# Designing a minibinder for a phage tail assembly chaperone

A methionine on a beta strand offers its flexible, oily side chain at the heart of this binding site, amid aromatic rings, hydroxyl groups and scattered charges. It belongs to our target, a tail assembly chaperone from an unclassified Caudoviricetes phage.

Target sequence: MTGSKGKTDMKFYLTFGVQYPSVPHPTWAGADKDGWVAIEARDYDAARELAVAHFKTHWSMLYPAEHFPEEYNKRRFYPKGQLALLTAEGMEVKP

Starting minibinder, 88 residues: SRIRKILEKLVDHHIEVAKREFKRYGISKEEANEIKKYIEELIDIDDIEEGLEILEKYLEERKIPEQIIKALLEALKFTLILKKDLNQ

All the structures and binding effects here come from prediction, and none has been measured.

The binder meets the target with helices 1 and 4, both of which touch that methionine, Met61. Helix 1 runs from the target's Tyr63 and His67 to its Tyr44, Asp45 and Arg48. Helix 4 runs from the target's Trp59 and Ser60 to its Arg76, Phe77 and Tyr78. Each trial edits the binder, starting from the best design so far, and is judged against that design.

## Trial 1: p.Val17Met, p.Ala71Tyr and p.Asp85Pro

With p.Val17Met, p.Ala71Tyr and p.Asp85Pro, the design ranks far lower. On helix 1, Val17 nestles against the target's Met61, Tyr63 and His67, whereas methionine touches target Pro64 and His67. On helix 4, Tyr71 still meets target Met61, but Pro85 gives up the salt bridge to target Arg76. Any of these edits could be costly, and new contacts near the end of helix 4 apparently do not compensate.

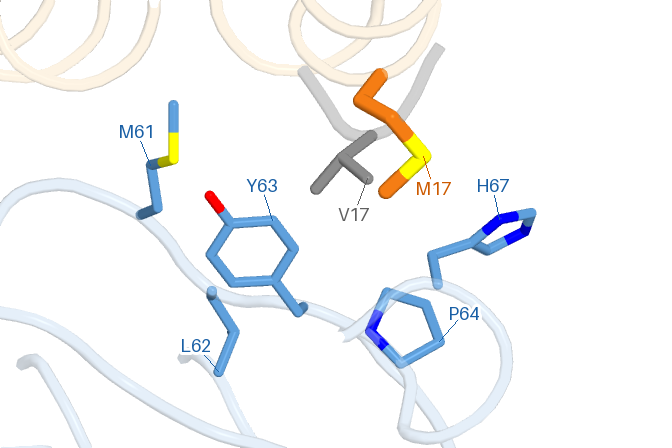
The p.Val17Met edit, old side chain in gray and new in orange, with target Met61, Tyr63, Pro64 and His67 in blue. Only one of the repeated predictions is pictured each time, with dashes for its possible hydrogen bonds; the discussion ignores those that don't recur across predictions.

## Trial 2: p.Arg24Tyr and p.Phe78Leu

Together, p.Arg24Tyr and p.Phe78Leu are predicted to impair binding. Arg24 on helix 1 forms a salt bridge with target Asp45, which tyrosine replaces with a hydrogen bond. On helix 4, the smaller Leu78 keeps contact with target Phe77 but loses target Tyr78. The missing charge pair or the thinner packing could account for the drop.

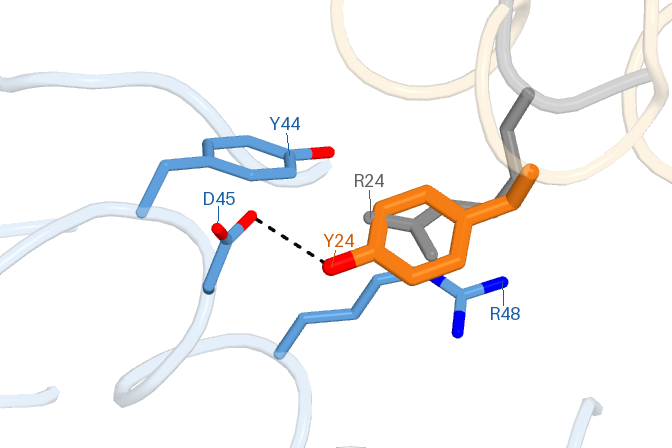
The p.Arg24Tyr edit beside target Tyr44, Asp45 and Arg48.

## Trial 3: p.Leu10Glu and p.His13Phe

Predicted binding is sharply reduced by p.Leu10Glu and p.His13Phe. On helix 1, Leu10 grazes target Phe77, while His13 rests on target His67 and hydrogen-bonds to its backbone. The variant cannot be placed reliably, so its contacts are unknown. Phenylalanine cannot make that side-chain hydrogen bond, however, and glutamate may sit poorly beside an aromatic ring.

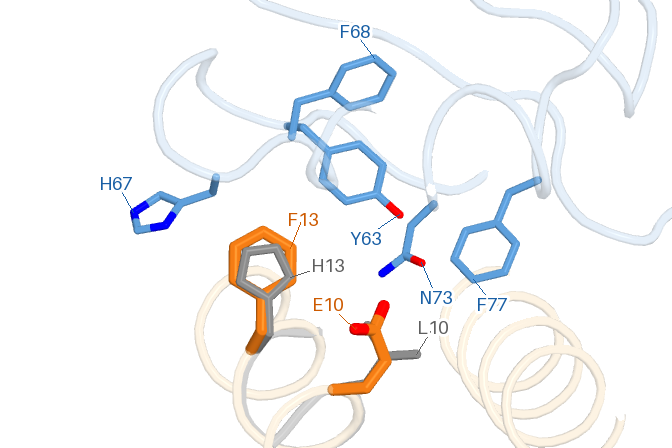
The p.Leu10Glu and p.His13Phe edits laid onto the earlier pose, near target Tyr63, His67 and Phe77.

## Trial 4: p.Ala71Ile and p.Glu74Arg

The variant carrying p.Ala71Ile and p.Glu74Arg ranks far lower. Both original helix 4 residues touch target Met61, and Glu74 hydrogen-bonds to target Thr15, Ser60, Tyr63 and Tyr78. No dependable complex emerges after the edits. Arginine is a plausible culprit, since it cannot accept hydrogen bonds from hydroxyls as a carboxylate does, but it is not tested alone.

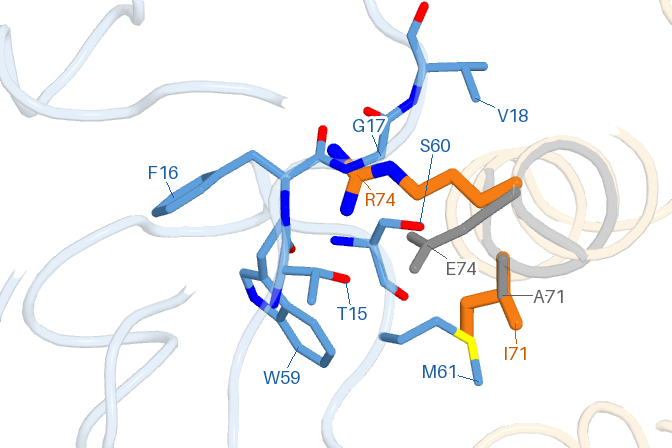
The p.Ala71Ile and p.Glu74Arg edits laid onto the earlier pose, near target Thr15, Ser60 and Met61.

## Trial 5: p.Arg20Pro and p.Phe78Leu

With p.Arg20Pro and p.Phe78Leu, the design is predicted to bind more tightly. Pro20 on helix 1 leans on target Tyr44, as arginine did, and this time binder Leu78 reaches both target Phe77 and Tyr78. Binder Glu74 also gains contact with target Gly17. These small shifts do not readily explain the gain, especially as proline often strains a helix. Both edits are carried forward.

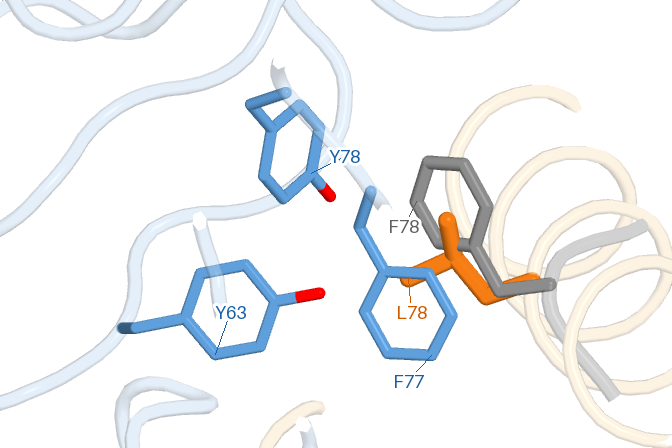
The p.Phe78Leu edit among target Tyr63, Phe77 and Tyr78.

## Trial 6: p.Leu10Met, p.Arg24Val and p.Lys77Ile

Combining p.Leu10Met, p.Arg24Val and p.Lys77Ile reduces predicted binding. Binder Met10 settles onto target Phe77, and Ile77 on helix 4 preserves lysine's contact with target Val18. Binder Val24 still touches target Arg48 but cannot pair with Asp45. The same salt bridge disappears in trial 2, which suggests that it is useful.

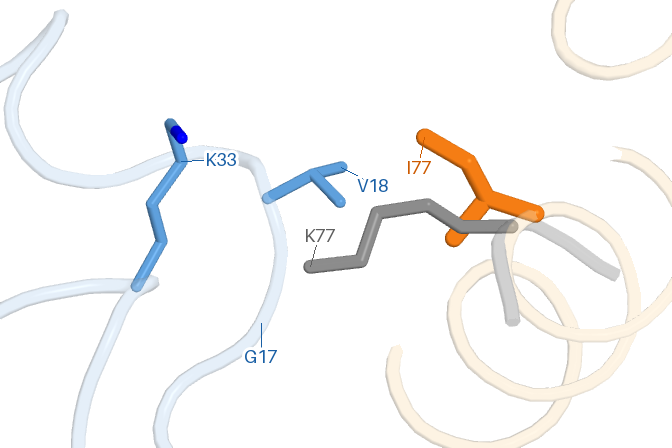
The p.Lys77Ile edit near target Gly17, Val18 and Lys33.

## Trial 7: p.Val17Ser and p.Arg24Glu

After p.Val17Ser and p.Arg24Glu, the design is predicted to bind much more weakly. The binder's small, polar Ser17 retains target Tyr63 but lets go of Met61 and His67. Binder Glu24 loses the salt bridge to target Asp45 and forms none with target Arg48, despite touching it. Poorer packing and the reversed charge may both contribute.

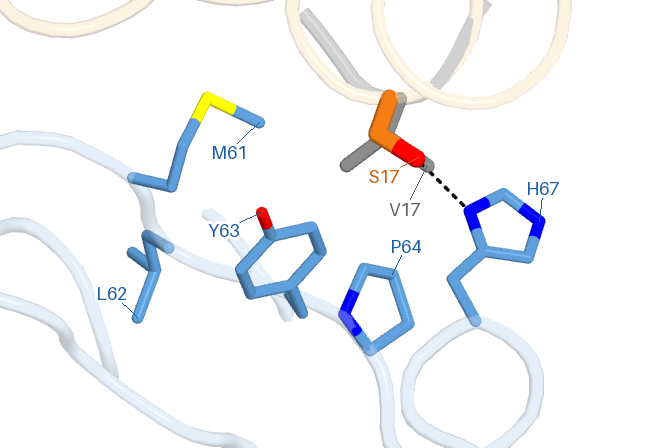
The p.Val17Ser edit facing target Met61, Tyr63 and His67.

## Trial 8: p.Gln67Gly and p.Lys77Phe

The pairing of p.Gln67Gly and p.Lys77Phe ranks far lower. Beforehand, Gln67 on helix 4 lies against target Trp59 and hydrogen-bonds to its backbone, while binder Lys77 touches target Val18. The variant's position is too uncertain to read contacts from. Glycine removes the bonding side chain and may loosen the helix, though the phenylalanine could also play a part.

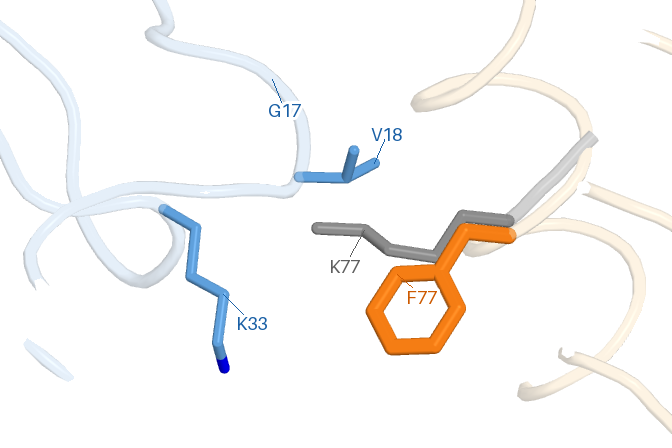
The p.Lys77Phe edit laid onto the earlier pose, near target Gly17, Val18 and Lys33.

## Trial 9: p.Glu21Asp and p.Leu73Phe

Making p.Glu21Asp and p.Leu73Phe is predicted to impair binding severely. Glu21 on helix 1 hydrogen-bonds to target Tyr44, forms a salt bridge with Arg48, and lies along Arg48 and Trp59. Aspartate, a carbon shorter, keeps the polar links but loses the packing, so reach may matter as well as charge. On helix 4, Phe73 also loses leucine's faint contact with target Val18.

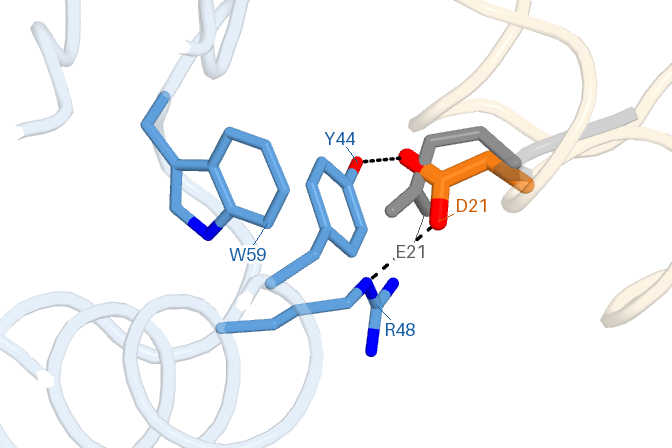
The p.Glu21Asp edit beside target Tyr44, Arg48 and Trp59.

## Trial 10: p.Glu21Met and p.Ala71Val

With p.Glu21Met and p.Ala71Val, predicted binding is greatly reduced. There is no trustworthy bound arrangement, so we cannot tell how binder Val71 meets target Met61. Methionine at binder position 21 has length but lacks the carboxylate that engages target Tyr44 and Arg48, a possible reason for the decline.

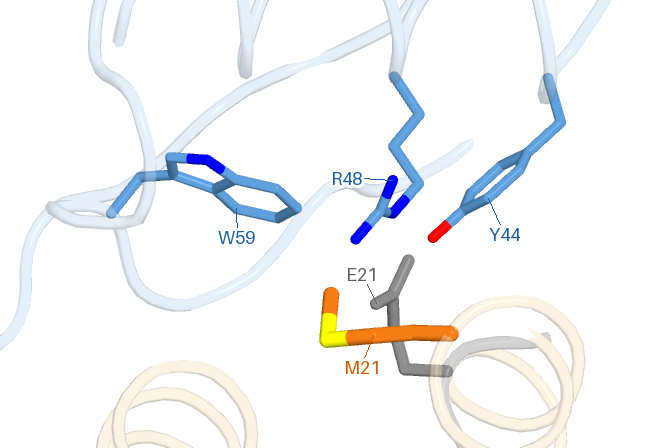
The p.Glu21Met edit with target Tyr44, Arg48 and Trp59.

## Trial 11: p.Leu10Phe and p.Leu78Ile

Predicted binding is essentially unchanged by p.Leu10Phe and p.Leu78Ile. Binder Phe10 makes fuller contact with target Phe77, while binder Ile78 holds that ring but loses target Tyr78. A gain and a loss may cancel, or neither may matter much. The design from trial 5 remains the best design so far.

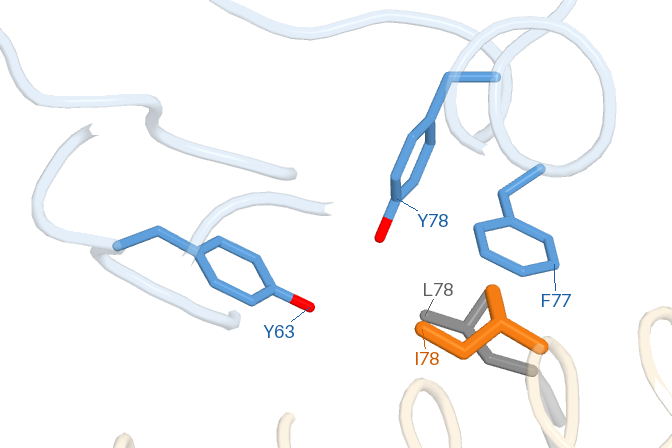
The p.Leu78Ile edit among target Tyr63, Phe77 and Tyr78.

## Trial 12: p.Lys5Arg, p.Gln67His and p.Ala71Ile

The design with p.Lys5Arg, p.Gln67His and p.Ala71Ile ranks higher. Binder His67 keeps glutamine's contacts with target Trp59 and adds a hydrogen bond to the backbone of Ser60. A helical turn along, Ile71 covers target Ser60 as well as Met61. Position 5 on helix 1 has no lasting target contact either way, so a closer fit of helix 4 against the strand seems the likeliest explanation.

All three edits are carried forward. That Ile71 is tolerated here also strengthens the suspicion of binder Arg74 in trial 4.

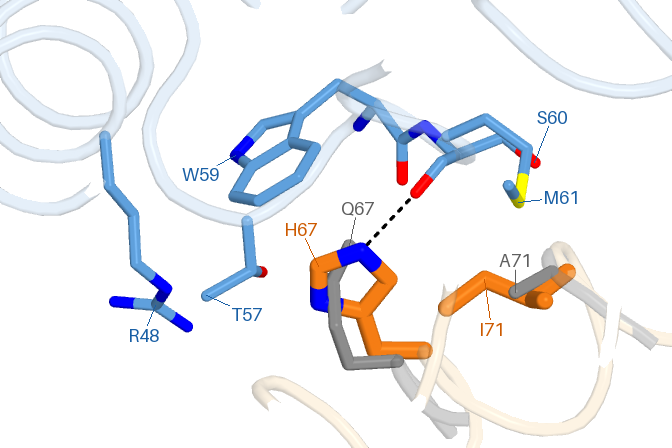
The p.Gln67His and p.Ala71Ile edits alongside target Trp59, Ser60 and Met61.

## Trial 13: p.Glu74Thr and p.Leu82Phe

With p.Glu74Thr and p.Leu82Phe, the design is predicted to bind worse. At this stage binder Glu74 hydrogen-bonds to target Thr15, Ser60 and Tyr78, of which the shorter, neutral threonine reaches only Ser60. Farther along helix 4, Phe82 keeps target Phe77 and adds Tyr72. That extra packing probably cannot make up for the depleted polar network.

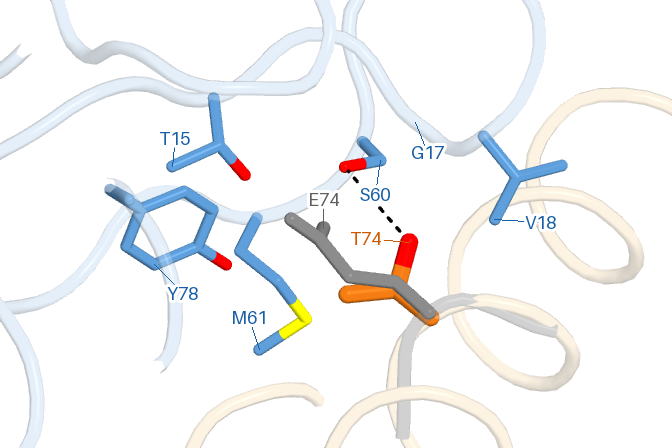
The p.Glu74Thr edit surrounded by target Thr15, Gly17, Ser60 and Tyr78.

## Trial 14: p.Lys77Tyr and p.Leu78Glu

Introducing p.Lys77Tyr and p.Leu78Glu sharply reduces predicted binding. The binder adopts a different pose: its Glu78 sits by target Met61 and hydrogen-bonds to Tyr63, while its Tyr77 lies against target Tyr63, Pro69 and Phe77, away from Val18. A reasonable inference is that a charge is unwelcome where leucine rested on the rings of target Phe77 and Tyr78.

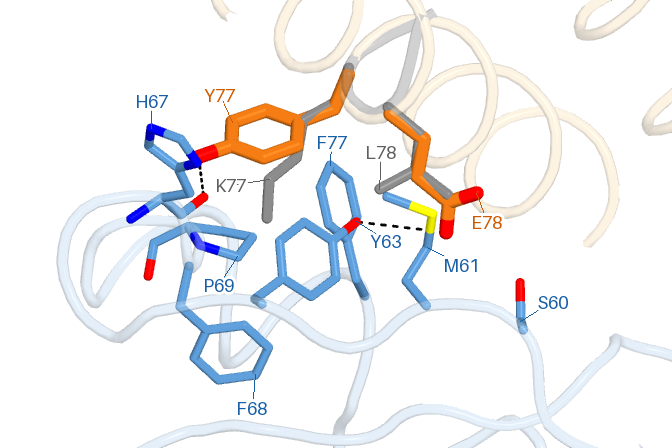
The p.Lys77Tyr and p.Leu78Glu edits, with the old binder laid onto the new pose, near target Met61, Tyr63 and Phe77.

## Trial 15: p.Lys70Thr and p.Lys77Tyr

Together, p.Lys70Thr and p.Lys77Tyr are predicted to improve binding. Thr70 on helix 4 rests on target Ser60, giving up lysine's hydrogen bonds to target Thr57 and Ser60. Binder Tyr77 stays on target Val18 and hydrogen-bonds to Lys33, where previously two positive charges sat close together. Exchanging repulsion for a hydrogen bond may help, though the edits are not separated.

Both are carried forward, and the result points toward binder Glu78 as the trouble in trial 14.

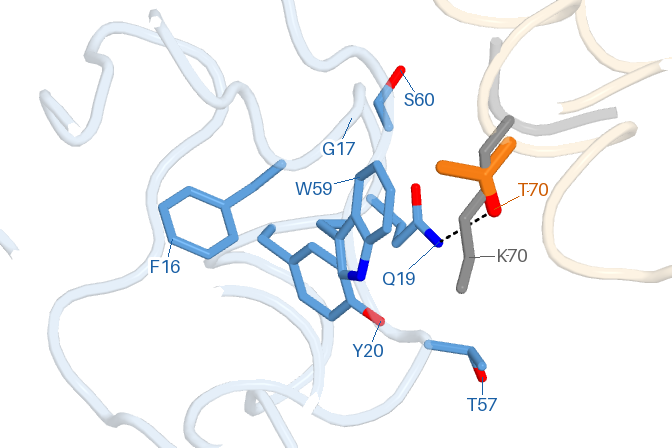
The p.Lys70Thr edit near target Thr57, Trp59 and Ser60.

## Trial 16: p.Glu21Asp and p.Leu86Phe

The variant with p.Glu21Asp and p.Leu86Phe is predicted to bind far more weakly. Binder Asp21 retains only the salt bridge to target Arg48, and binder Arg24 loses its pairing with target Asp45. Near the end of helix 4, Phe86 loses a marginal contact with target Arg76. Aspartate accompanies a large drop in trial 9 too, reinforcing the case for glutamate's length.

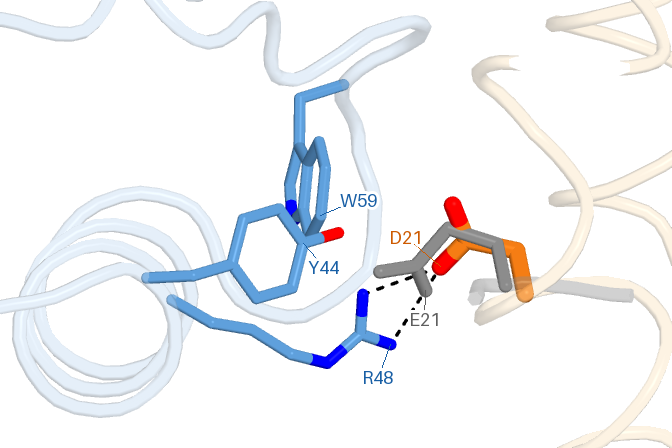
The p.Glu21Asp edit facing target Tyr44, Arg48 and Trp59.

## Trial 17: p.Ala18Ile and p.Leu73Met

After p.Ala18Ile and p.Leu73Met, the design ranks far lower. Ala18 on helix 1 fits against target Met61, but isoleucine finds no stable contact, and neighbouring Val17 loses Met61 as well. Binder Met73 merely brushes target Arg76 and Phe77. Extra bulk at position 18 may push helix 1 out of place.

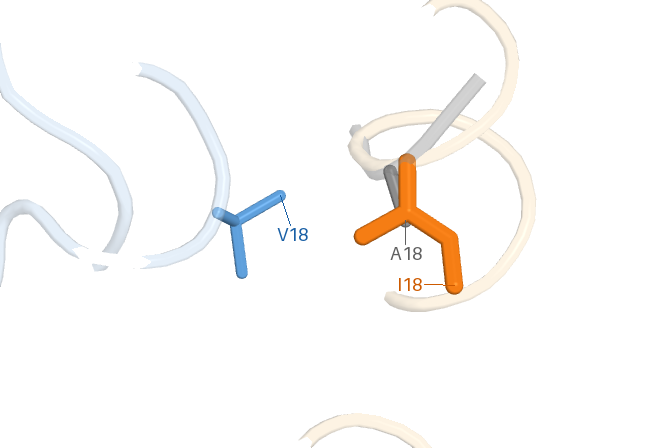
The p.Ala18Ile edit, with the old binder laid onto the new pose and target Val18 drawn.

## Trial 18: p.Arg5Glu, p.His67Asn and p.Ile71Ala

Predicted binding is reduced by p.Arg5Glu, p.His67Asn and p.Ile71Ala. Binder Asn67 only skims target Thr57 and Trp59, without histidine's hydrogen bonds to the target backbone. Binder Ala71 still touches target Ser60 and Met61, and position 5 stays out of the interface. The clearest contact loss is at position 67, although the other edits may contribute.

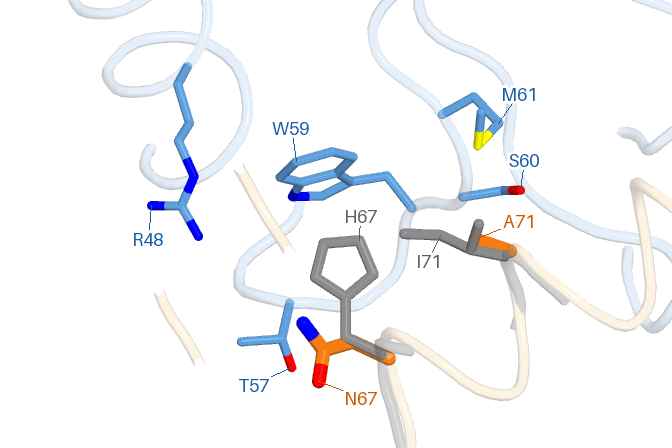
The p.His67Asn and p.Ile71Ala edits alongside target Thr57, Trp59, Ser60 and Met61.

## Trial 19: p.Val17Asn and p.Ile71Val

With p.Val17Asn and p.Ile71Val, the design is predicted to bind much worse. The binder's polar Asn17 loses target Tyr63 and His67 and scarcely reaches Met61. Binder Val71 has no persistent target contact, and binder His67 loses its bond to the backbone of target Ser60. Both helices thus loosen around the central methionine, a likely reason for the fall.

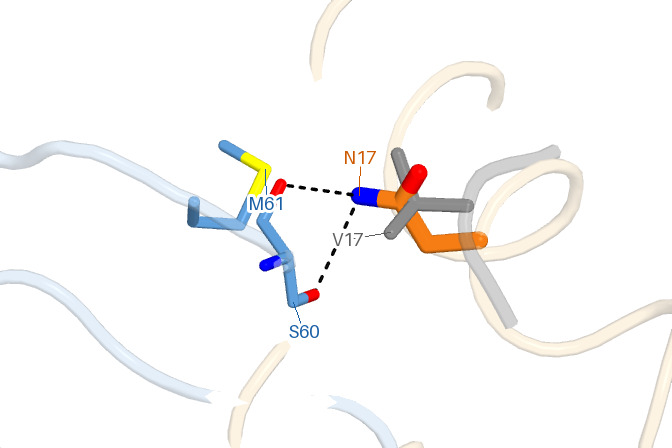
The p.Val17Asn edit, with the old binder laid onto the new pose, shown with target Ser60 and Met61.

## What this target wants from a binder

The best design overall comes from trial 15. It ranks far higher than the start, has a confidently predicted interface, and carries p.Lys5Arg, p.Arg20Pro, p.Gln67His, p.Lys70Thr, p.Ala71Ile, p.Lys77Tyr and p.Phe78Leu.

Final sequence: SRIRRILEKLVDHHIEVAKPEFKRYGISKEEANEIKKYIEELIDIDDIEEGLEILEKYLEERKIPEHIITILLEALYLTLILKKDLNQ

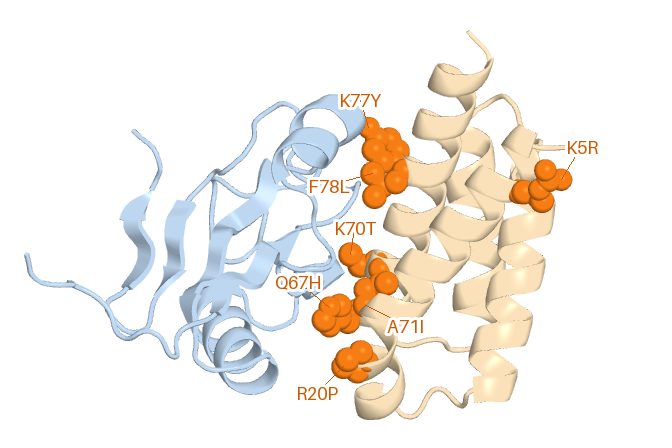
The final complex, with the target in pale blue, the binder in pale orange and side chains that differ from the start as orange spheres.

Because edits always come in groups, preferences at individual positions are inferences. Around target Met61, the predictions favor nonpolar side chains of well-matched size: the binder's Val17, Ala18 and Ile71. Against target Phe77 and Tyr78, they favor a hydrophobic residue such as leucine at binder position 78.

The favored polar contacts depend on reach as well as chemistry. Binder Glu21 engages target Tyr44 and Arg48, binder Arg24 pairs with target Asp45, and binder Glu74 gathers target Thr15, Ser60 and Tyr78. Histidine at binder position 67 suits the backbone of target Trp59 and Ser60. Tyrosine at 77, adopted together with Thr70, offers a ring to target Val18 and a hydrogen bond to Lys33.

The predictions argue against shortening or neutralizing those glutamates, removing the positive charge at 24, or giving up the side chains at 13 and 67 that can bond to the target backbone. They also disfavor a polar or longer residue at 17, extra bulk at 18 and a negative charge at 78.